# A two-helix minibinder against an MDMPI C-terminal domain

The target is an MDMPI C-terminal domain-containing protein from Nocardiopsis dassonvillei, and the sequence used here may represent one domain of it.

Target sequence: MGRALELPADLVADGVDEFLAFMLALGSGPPEGFEAVVCLRTADFGRAWTVVPSAGTWRTRPVAEDGATTTVEGTASDLMLLLRGRTGTSRVRVDGDALAALLSAAGTE

The starting binder has 65 residues: SSPREEKERALRRAIAEARRLRRRVRRLRRILEEDPDSEYYEELYKIAIELIKKILEIIVIALEN

Predicted complex (target, then binder):
């Protein structure tokens, strides 16, 4: 009578959501003059987020939106590791060049 | 107990704690939607940090496999 232990993708994706929607907005904000829009997608769970610079902060909407200049795709776990500075970009697919700015602000907790 | 059993027990505890933290975050966010002048913003910030840390711990434990 035991449960098989699997990593709950929904819980991990909720962690990504909390980080992007709440924690990032409370951080130091985007670099001066930063205007790029970054979309992140989970490969394993069908979640997406669009992160925009807005009034000196990062704002996140929990949907994919047209017009993103940079996209990042990976499993929820790989996105979390990336956002928390535990990996480089080798575990995710990146298209565009704005990710470094987002990751710099993500590391200022 | 075996190393595998210790890992599974640690993972179960971490998942259970993360689920408790998630419920608290969801409750605090609802409270703040109804009362945005509440002092609960600082509690939400603290609990959200704990949730994110616990989820990262879960991921790290799982990857050791």
């Amino acid at each position: 009578m035991g449960r098989a232990l699997e990593l709950p993708a929904d819980l991990v994706a909720d962690g990504v959501d909390e980080f992007l929607a709440f924690m990032l907005a409370l951080g130091s904000g985007p670099p001066e003059g930063f205007e790029a829009v970054v979309c992140l997608r989970t490969a394993d769970f069908g979640r997406a987020w669009t992160v925009v610079p807005s009034a000196g902060t990062w704002r996140t909407r929990p949907v994919a939106e047209d017009g993103a200049t940079t996209t990042v795709e990976g499993t929820a776990s790989d996105l979390m590791l990336l956002l928390r500075g535990r990996t480089g970009t080798s575990r995710v697919r990146v298209d565009g060049d704005a990710l470094a700015a987002l990751l710099s602000a993500a590391g200022t907790e | 107990s075996s190393p595998r059993e210790e890992k599974e027990r640690a993972l179960r505890r971490a998942i259970a704690e993360a689920r408790r933290l998630r419920r608290r975050v969801r409750r605090l966010r609802r409270i703040l939607e109804e009362d945005p002048d509440s002092e609960y913003y600082e509690e939400l910030y603290k609990i959200a940090i704990e949730l994110i840390k616990k989820i990262l711990e879960i991921i790290v434990i799982a990857l050791e496999n």

The site consists of a loop around the target's Leu5 to Pro8, a helical stretch from Asp10 to Leu26, and a patch around Met80 and Leu81. The binder lays two helices against it. All structures and binding effects described here are computed, and only experiments could confirm them. Each mutant is made from, and compared with, the best design so far, called the incumbent.

## Helix 1 and the target's Leu11

The first mutant, A18Y, replaces a binder alanine that rests on target Leu11. It comes out far behind the starting design in the prediction. Tyr18 hydrogen-bonds to the backbone of that leucine, but binder Arg22 loses its contacts with target Asp10 and Leu11. The ring probably needs more room than this position offers.

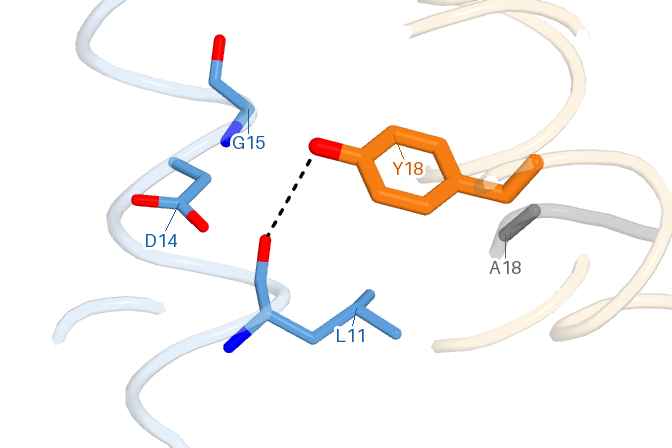
A18Y near target Leu11, Asp14 and Gly15, with the old side chain gray, the new one orange and target residues blue. Throughout, dashed lines are the polar contacts of just the one model drawn; the description keeps to bonds found in a majority of the models.

L11V, R12K and A62I come together. Binder Leu11 and Arg12 lie against target Leu5, and Ala62 against target Leu7. The prediction is about level with the incumbent, which stays. Val11 and Lys12 make no lasting contact, while Ile62 reaches both target leucines, so losses and gains may cancel.

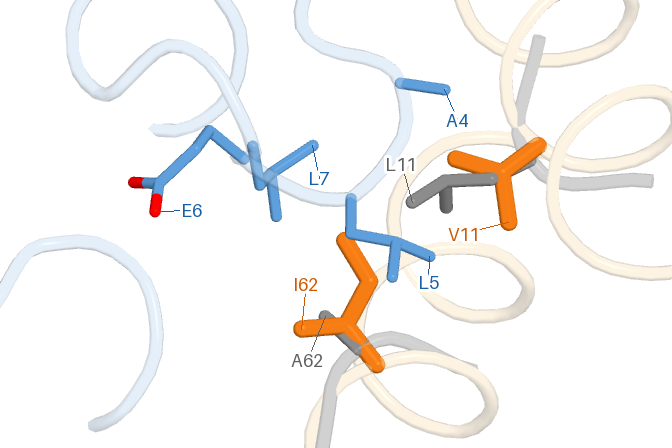
A62I and L11V beside target Leu5 and Leu7.

R22L removes a binder arginine that forms salt bridges with target Asp10 and Asp14 and touches target Leu11. This mutant comes out ahead in the prediction and becomes the incumbent. Leu22 lies against target Asp14 and Glu18, and binder Leu51 and Ile52 gain contacts with target Glu18 and Gly15, respectively. A compact nonpolar side chain may let the helices settle better, outweighing the lost charge pairs.

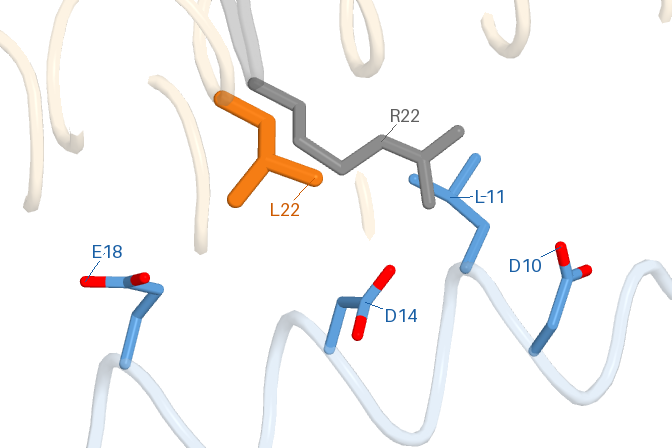
R22L with target Asp10, Leu11, Asp14 and Glu18.

## Helix 2 near the target's Met80 and Leu81

L56H changes a binder leucine that leans on target Arg84. In the prediction it falls behind. His56 touches target Arg86 instead, and the polar ring may be a poorer partner for the hydrocarbon stem of Arg84.

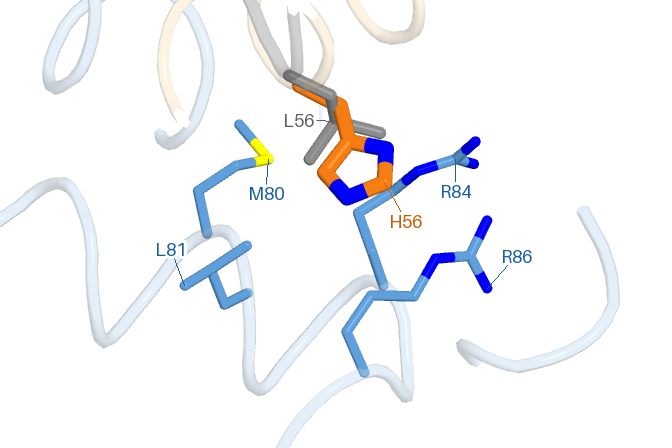
L56H near target Arg84 and Arg86.

The next mutant combines R26K, I59H and N65Q. Binder Arg26 pairs with target Asp14 and Glu18, Ile59 sits among target Val12, Ser77, Met80 and Leu81, and Asn65 has no regular partner. Predicted binding hardly changes, and the incumbent stands. Lys26 only grazes the acids and Gln65 remains free. His59 loses target Met80 but reaches Leu7 and hydrogen-bonds to Ser77, perhaps offsetting the lost salt bridges.

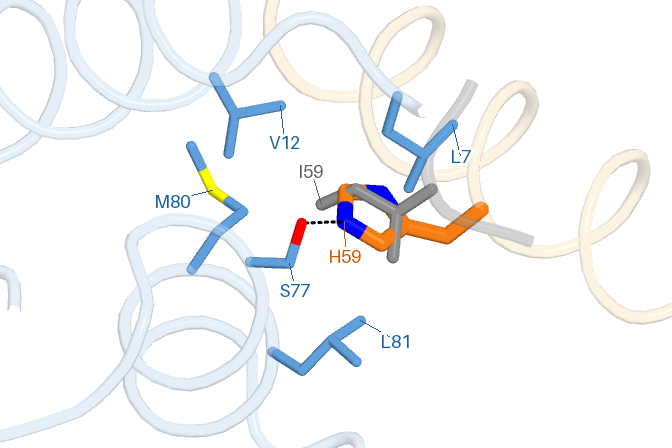
I59H among target Leu7, Val12, Ser77, Met80 and Leu81.

## Along the target's first loop and helix

I15W, A18W and R19N alter binder residues that touch target Pro8 (Ile15), Leu11 (Ala18 and Arg19) and Asp10 (Arg19, through a salt bridge). The mutant comes out far behind in the prediction, with no reliable placement on the target. Crowding by two tryptophans is plausible and would fit the A18Y result, although the three effects cannot be separated.

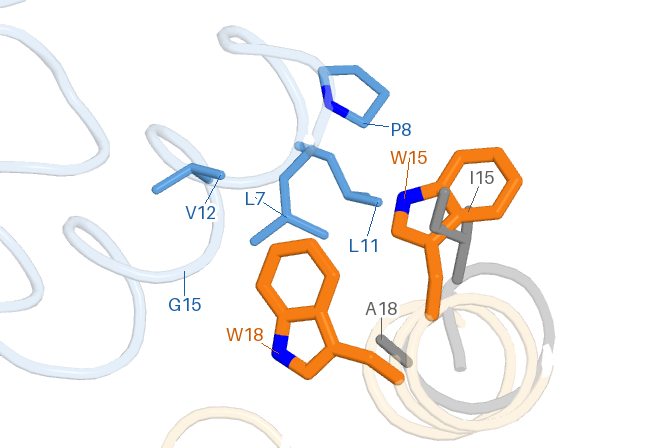
I15W and A18W near target Pro8, Leu11 and Gly15.

E8Y replaces a binder glutamate that only brushes target Ala4. The prediction shows no real difference, so the substitution is dropped. Tyr8 meets target Met1, but a contact with the probably mobile end of the chain seems to add little.

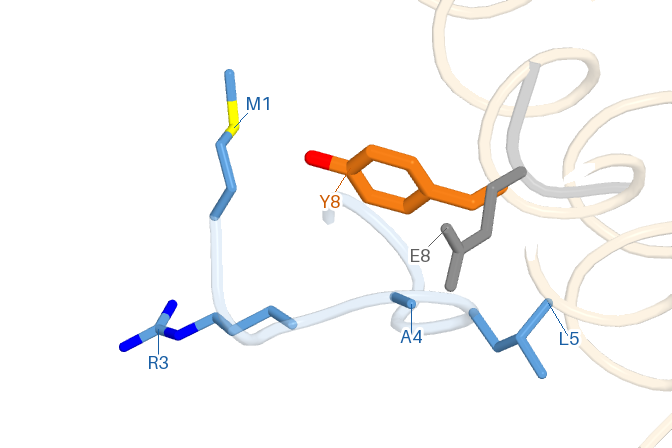
E8Y beside target Met1, Ala4 and Leu5.

In the mutant with I15L, Y41V and I55F, the original binder residues contact target Pro8, Phe22 and Leu26, and Val12 and Met80, respectively. It trails the incumbent by a wide margin in the prediction. Leu15 keeps its partner, Val41 loses both, and Phe55 adds target Leu11 and Gly15. Binder Ala18 and Ile52 lose those same two residues, so the ring may be displacing its neighbours, though the other substitutions could also be responsible.

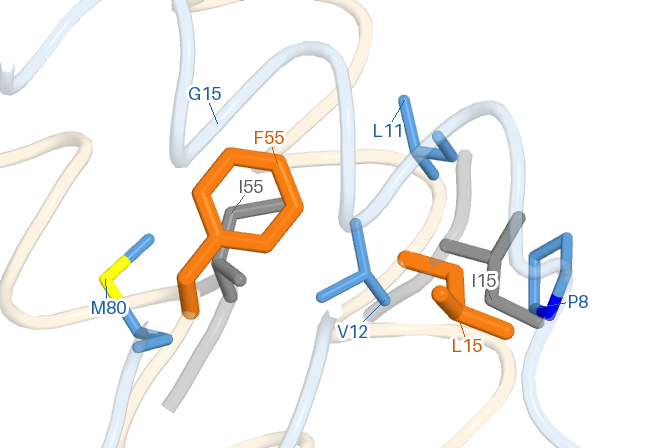
I55F and I15L with target Pro8, Leu11, Val12, Gly15 and Met80.

E8D, L22F and L44M follow. Binder Glu8 skims target Ala4, Leu22 touches target Asp14 and Glu18, and Leu44 touches target Phe22. This combination comes out behind in the prediction. Asp8 remains marginal and Met44 keeps its contact. The new phenylalanine extends to target Leu11 and Gly15, while binder Ile52 and Ile58 lose contacts, suggesting that it may disturb the seating of helix 2.

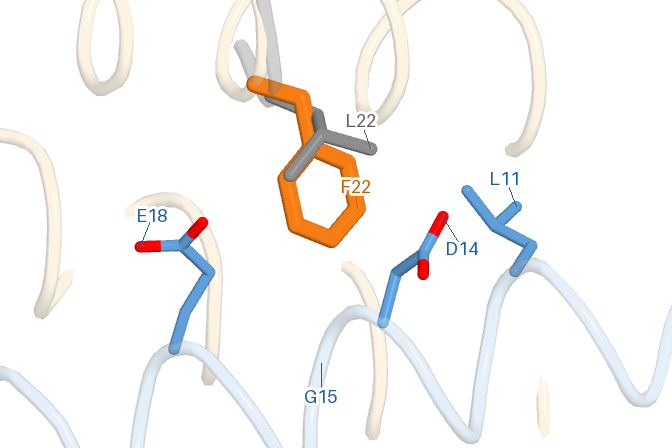
L22F against target Leu11, Asp14, Gly15 and Glu18.

Another mutant carries L22H, I49M and I58V. Besides binder Leu22 on target Asp14 and Glu18, it affects Ile49, which grazes target Met23, and Ile58, which lies on target Pro8. The prediction puts it behind. Met49 engages its partner more fully, but Val58 scarcely reaches the loop, His22 trades target Glu18 for Leu11, and binder Arg26 loses its salt bridge to Asp14. Either the ring or the shortened side chain could account for the deficit.

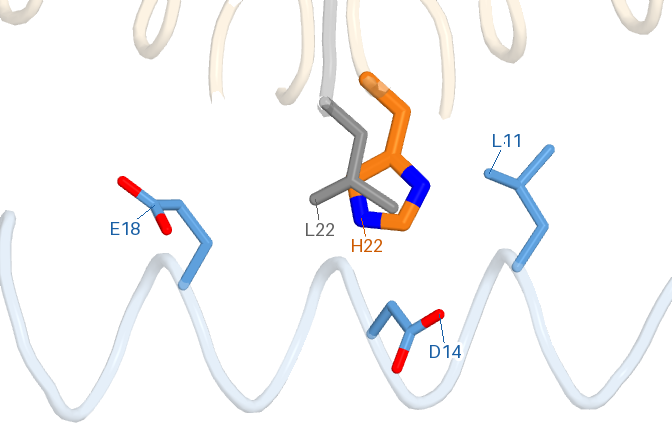
L22H near target Leu11, Asp14 and Glu18.

E8K, R12Y and I15H change two binder residues that skim the target's N-terminus, along with Ile15 on target Pro8. Here the result is behind the incumbent in the prediction. Lys8 and Tyr12 only brush target Leu5, and binder Leu11 loses it. His15 touches target Pro8 and Leu11, but a polar ring may suit that nonpolar surface less well than isoleucine.

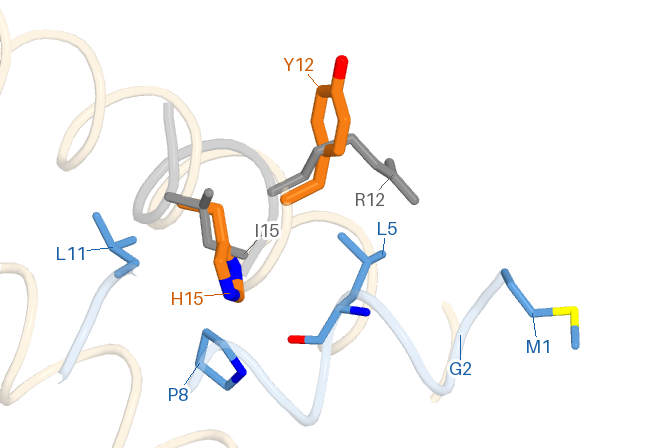
I15H and R12Y near target Leu5, Pro8 and Leu11.

L11Y, R12M and I59W replace binder Leu11 on target Leu5, the loosely engaged Arg12, and Ile59 in the pocket of target Val12, Ser77, Met80 and Leu81. The mutant finishes far behind in the prediction. No dependable binding arrangement emerges. Tryptophan may overfill a pocket that accepted histidine, but it is not tested alone.

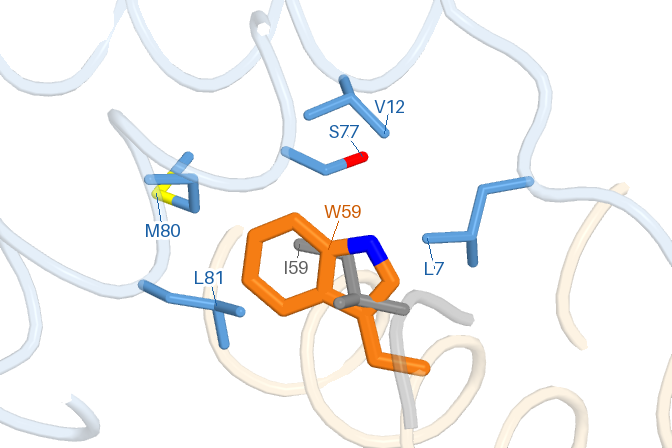
I59W with target Val12, Ser77, Met80 and Leu81.

## The face of helix 2 and its neighbours

A48V, L51F and L63R are made together. Binder Ala48 touches target Phe22 and Met23, Leu51 touches target Glu18, and Leu63 has no consistent partner. The mutant comes out ahead in the prediction, and all three substitutions are carried forward. Val48 keeps both contacts, while Phe51 spreads across target Leu11, Asp14, Gly15 and Glu18. Having no side chain, that glycine probably leaves room for a ring approaching from this position. Arg63 forms a salt bridge with target Asp78, although it also nears the positive Arg91. Both packing and charge pairing may contribute.

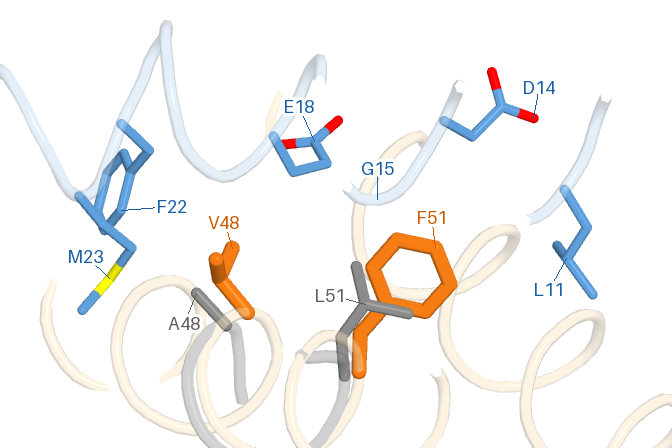
L51F and A48V along target Leu11, Asp14, Gly15, Glu18, Phe22 and Met23.

Y41F, I55L and L56V are conservative changes to binder residues on target Phe22 (Tyr41), Leu11, Val12 and Met80 (Ile55), and Arg84 (Leu56). The prediction is roughly a tie, and none is kept. Phe41 adds target Leu26 and Val56 adds Arg86, whereas Leu55 retains only Leu11. These shifts may balance.

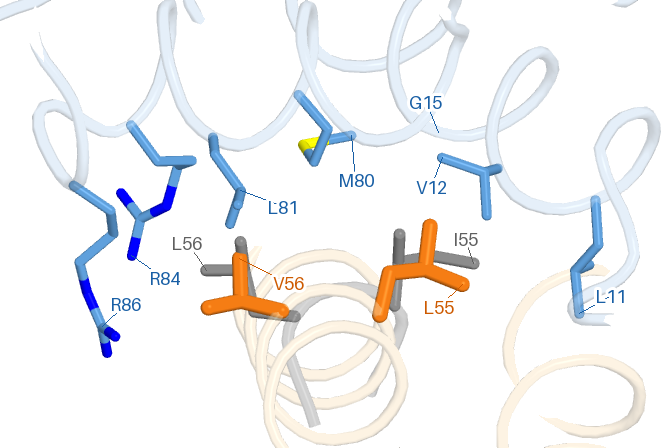
I55L and L56V near target Leu11, Val12, Met80, Arg84 and Arg86.

The next mutant has S2T, V48I and I52L. Binder Ser2 makes no lasting contact, Val48 touches target Phe22 and Met23, and Ile52 touches target Phe19. It too comes out level in the prediction, leaving the incumbent in place. Thr2 stays free and Ile48 keeps the same partners. Leu52 adds target Gly15, Met23 and Met80, so a wider reach alone does not ensure better predicted binding.

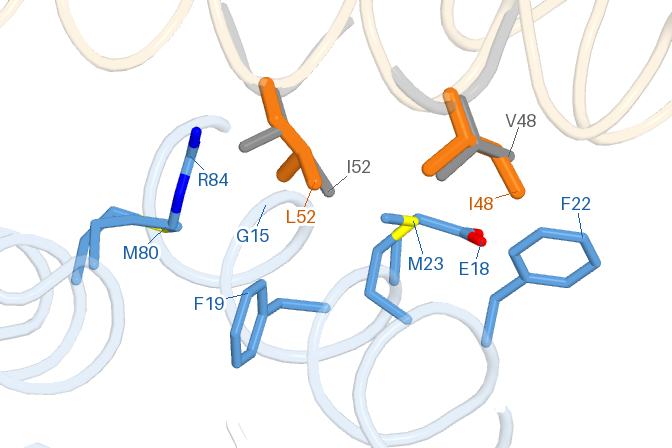
I52L and V48I with target Gly15, Phe19, Phe22, Met23 and Met80.

I52L appears again, now with A18G and R29H. Binder Ile52 starts on target Phe19 and Ala18 on target Leu11, while Arg29 pairs with target Glu18 and touches Phe22. This mutant moves ahead in the prediction and becomes the incumbent. Gly18 barely meets its former partner, His29 hydrogen-bonds to Glu18 while lying against Phe22, and Leu52 covers target Gly15 and Phe19. Removing a methyl group may ease the fit near binder Phe51, consistent with the poor showing of large residues at position 18, but no substitution can take sole credit.

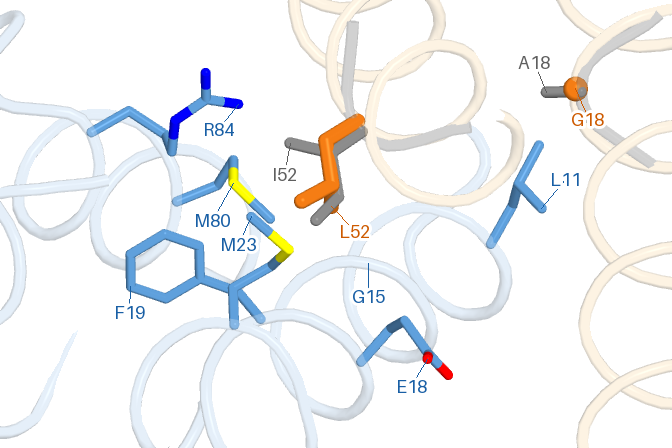
I52L and A18G near target Leu11, Gly15 and Phe19.

R19Y, I59T and A62L affect binder Arg19 on target Asp10 and Leu11, Ile59 in its pocket beside target Met80, and Ala62 on target Leu7. The mutant comes out behind in the prediction. Tyr19 gives up the salt bridge, and Leu62 shifts to target Pro8, which binder Ile58 loses. Thr59 keeps all its partners but may fill the pocket less completely. Any of these could explain the decline.

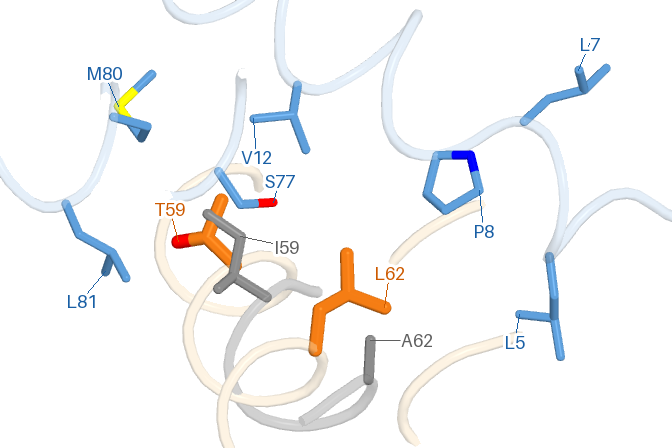
I59T and A62L near target Leu7, Pro8, Val12, Ser77, Met80 and Leu81.

## The resulting interface

The best design carries A18G, R22L, R29H, A48V, L51F, I52L and L63R. It comes out far ahead of the starting binder in the prediction, and its interface is modelled with confidence.

Final sequence: SSPREEKERALRRAIAEGRRLLRRVRRLHRILEEDPDSEYYEELYKIVIEFLKKILEIIVIAREN

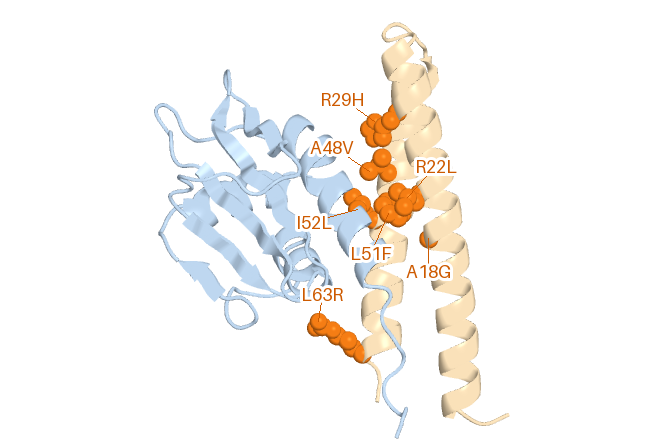
The final complex, with the target pale blue, the binder pale orange and side chains that differ from the start shown as orange spheres.

## What the target asks of a binder

The predictions favor a nonpolar face on binder helix 2. Val48 covers target Phe22 and Met23, an aromatic ring at 51 lies over target Gly15, and Leu52 meets target Phe19. Medium-sized aliphatic residues suit binder positions 55, 56 and 59, which face the target's Val12, Met80, Leu81 and Arg84, although histidine at 59 is tolerated in one combination. Binder Ile15 and Ile58 cover target Pro8.

On helix 1, the predictions favor very little bulk at position 18 and leucine at 22. Polar partners line the margins, with binder Arg19, Arg26, His29 and Arg63 meeting target Asp10, Asp14, Glu18 and Asp78, respectively.

The clearest substitutions to avoid are tyrosine at binder position 18 and histidine at 56, each tested alone. Rings at 15, 22 and 55 and tryptophan at 59 also appear only in mutants that fall behind, though always alongside other changes. Extra contacts and salt bridges are no guarantee of stronger predicted binding, and the results favor side chains sized to let both helices lie against the target together.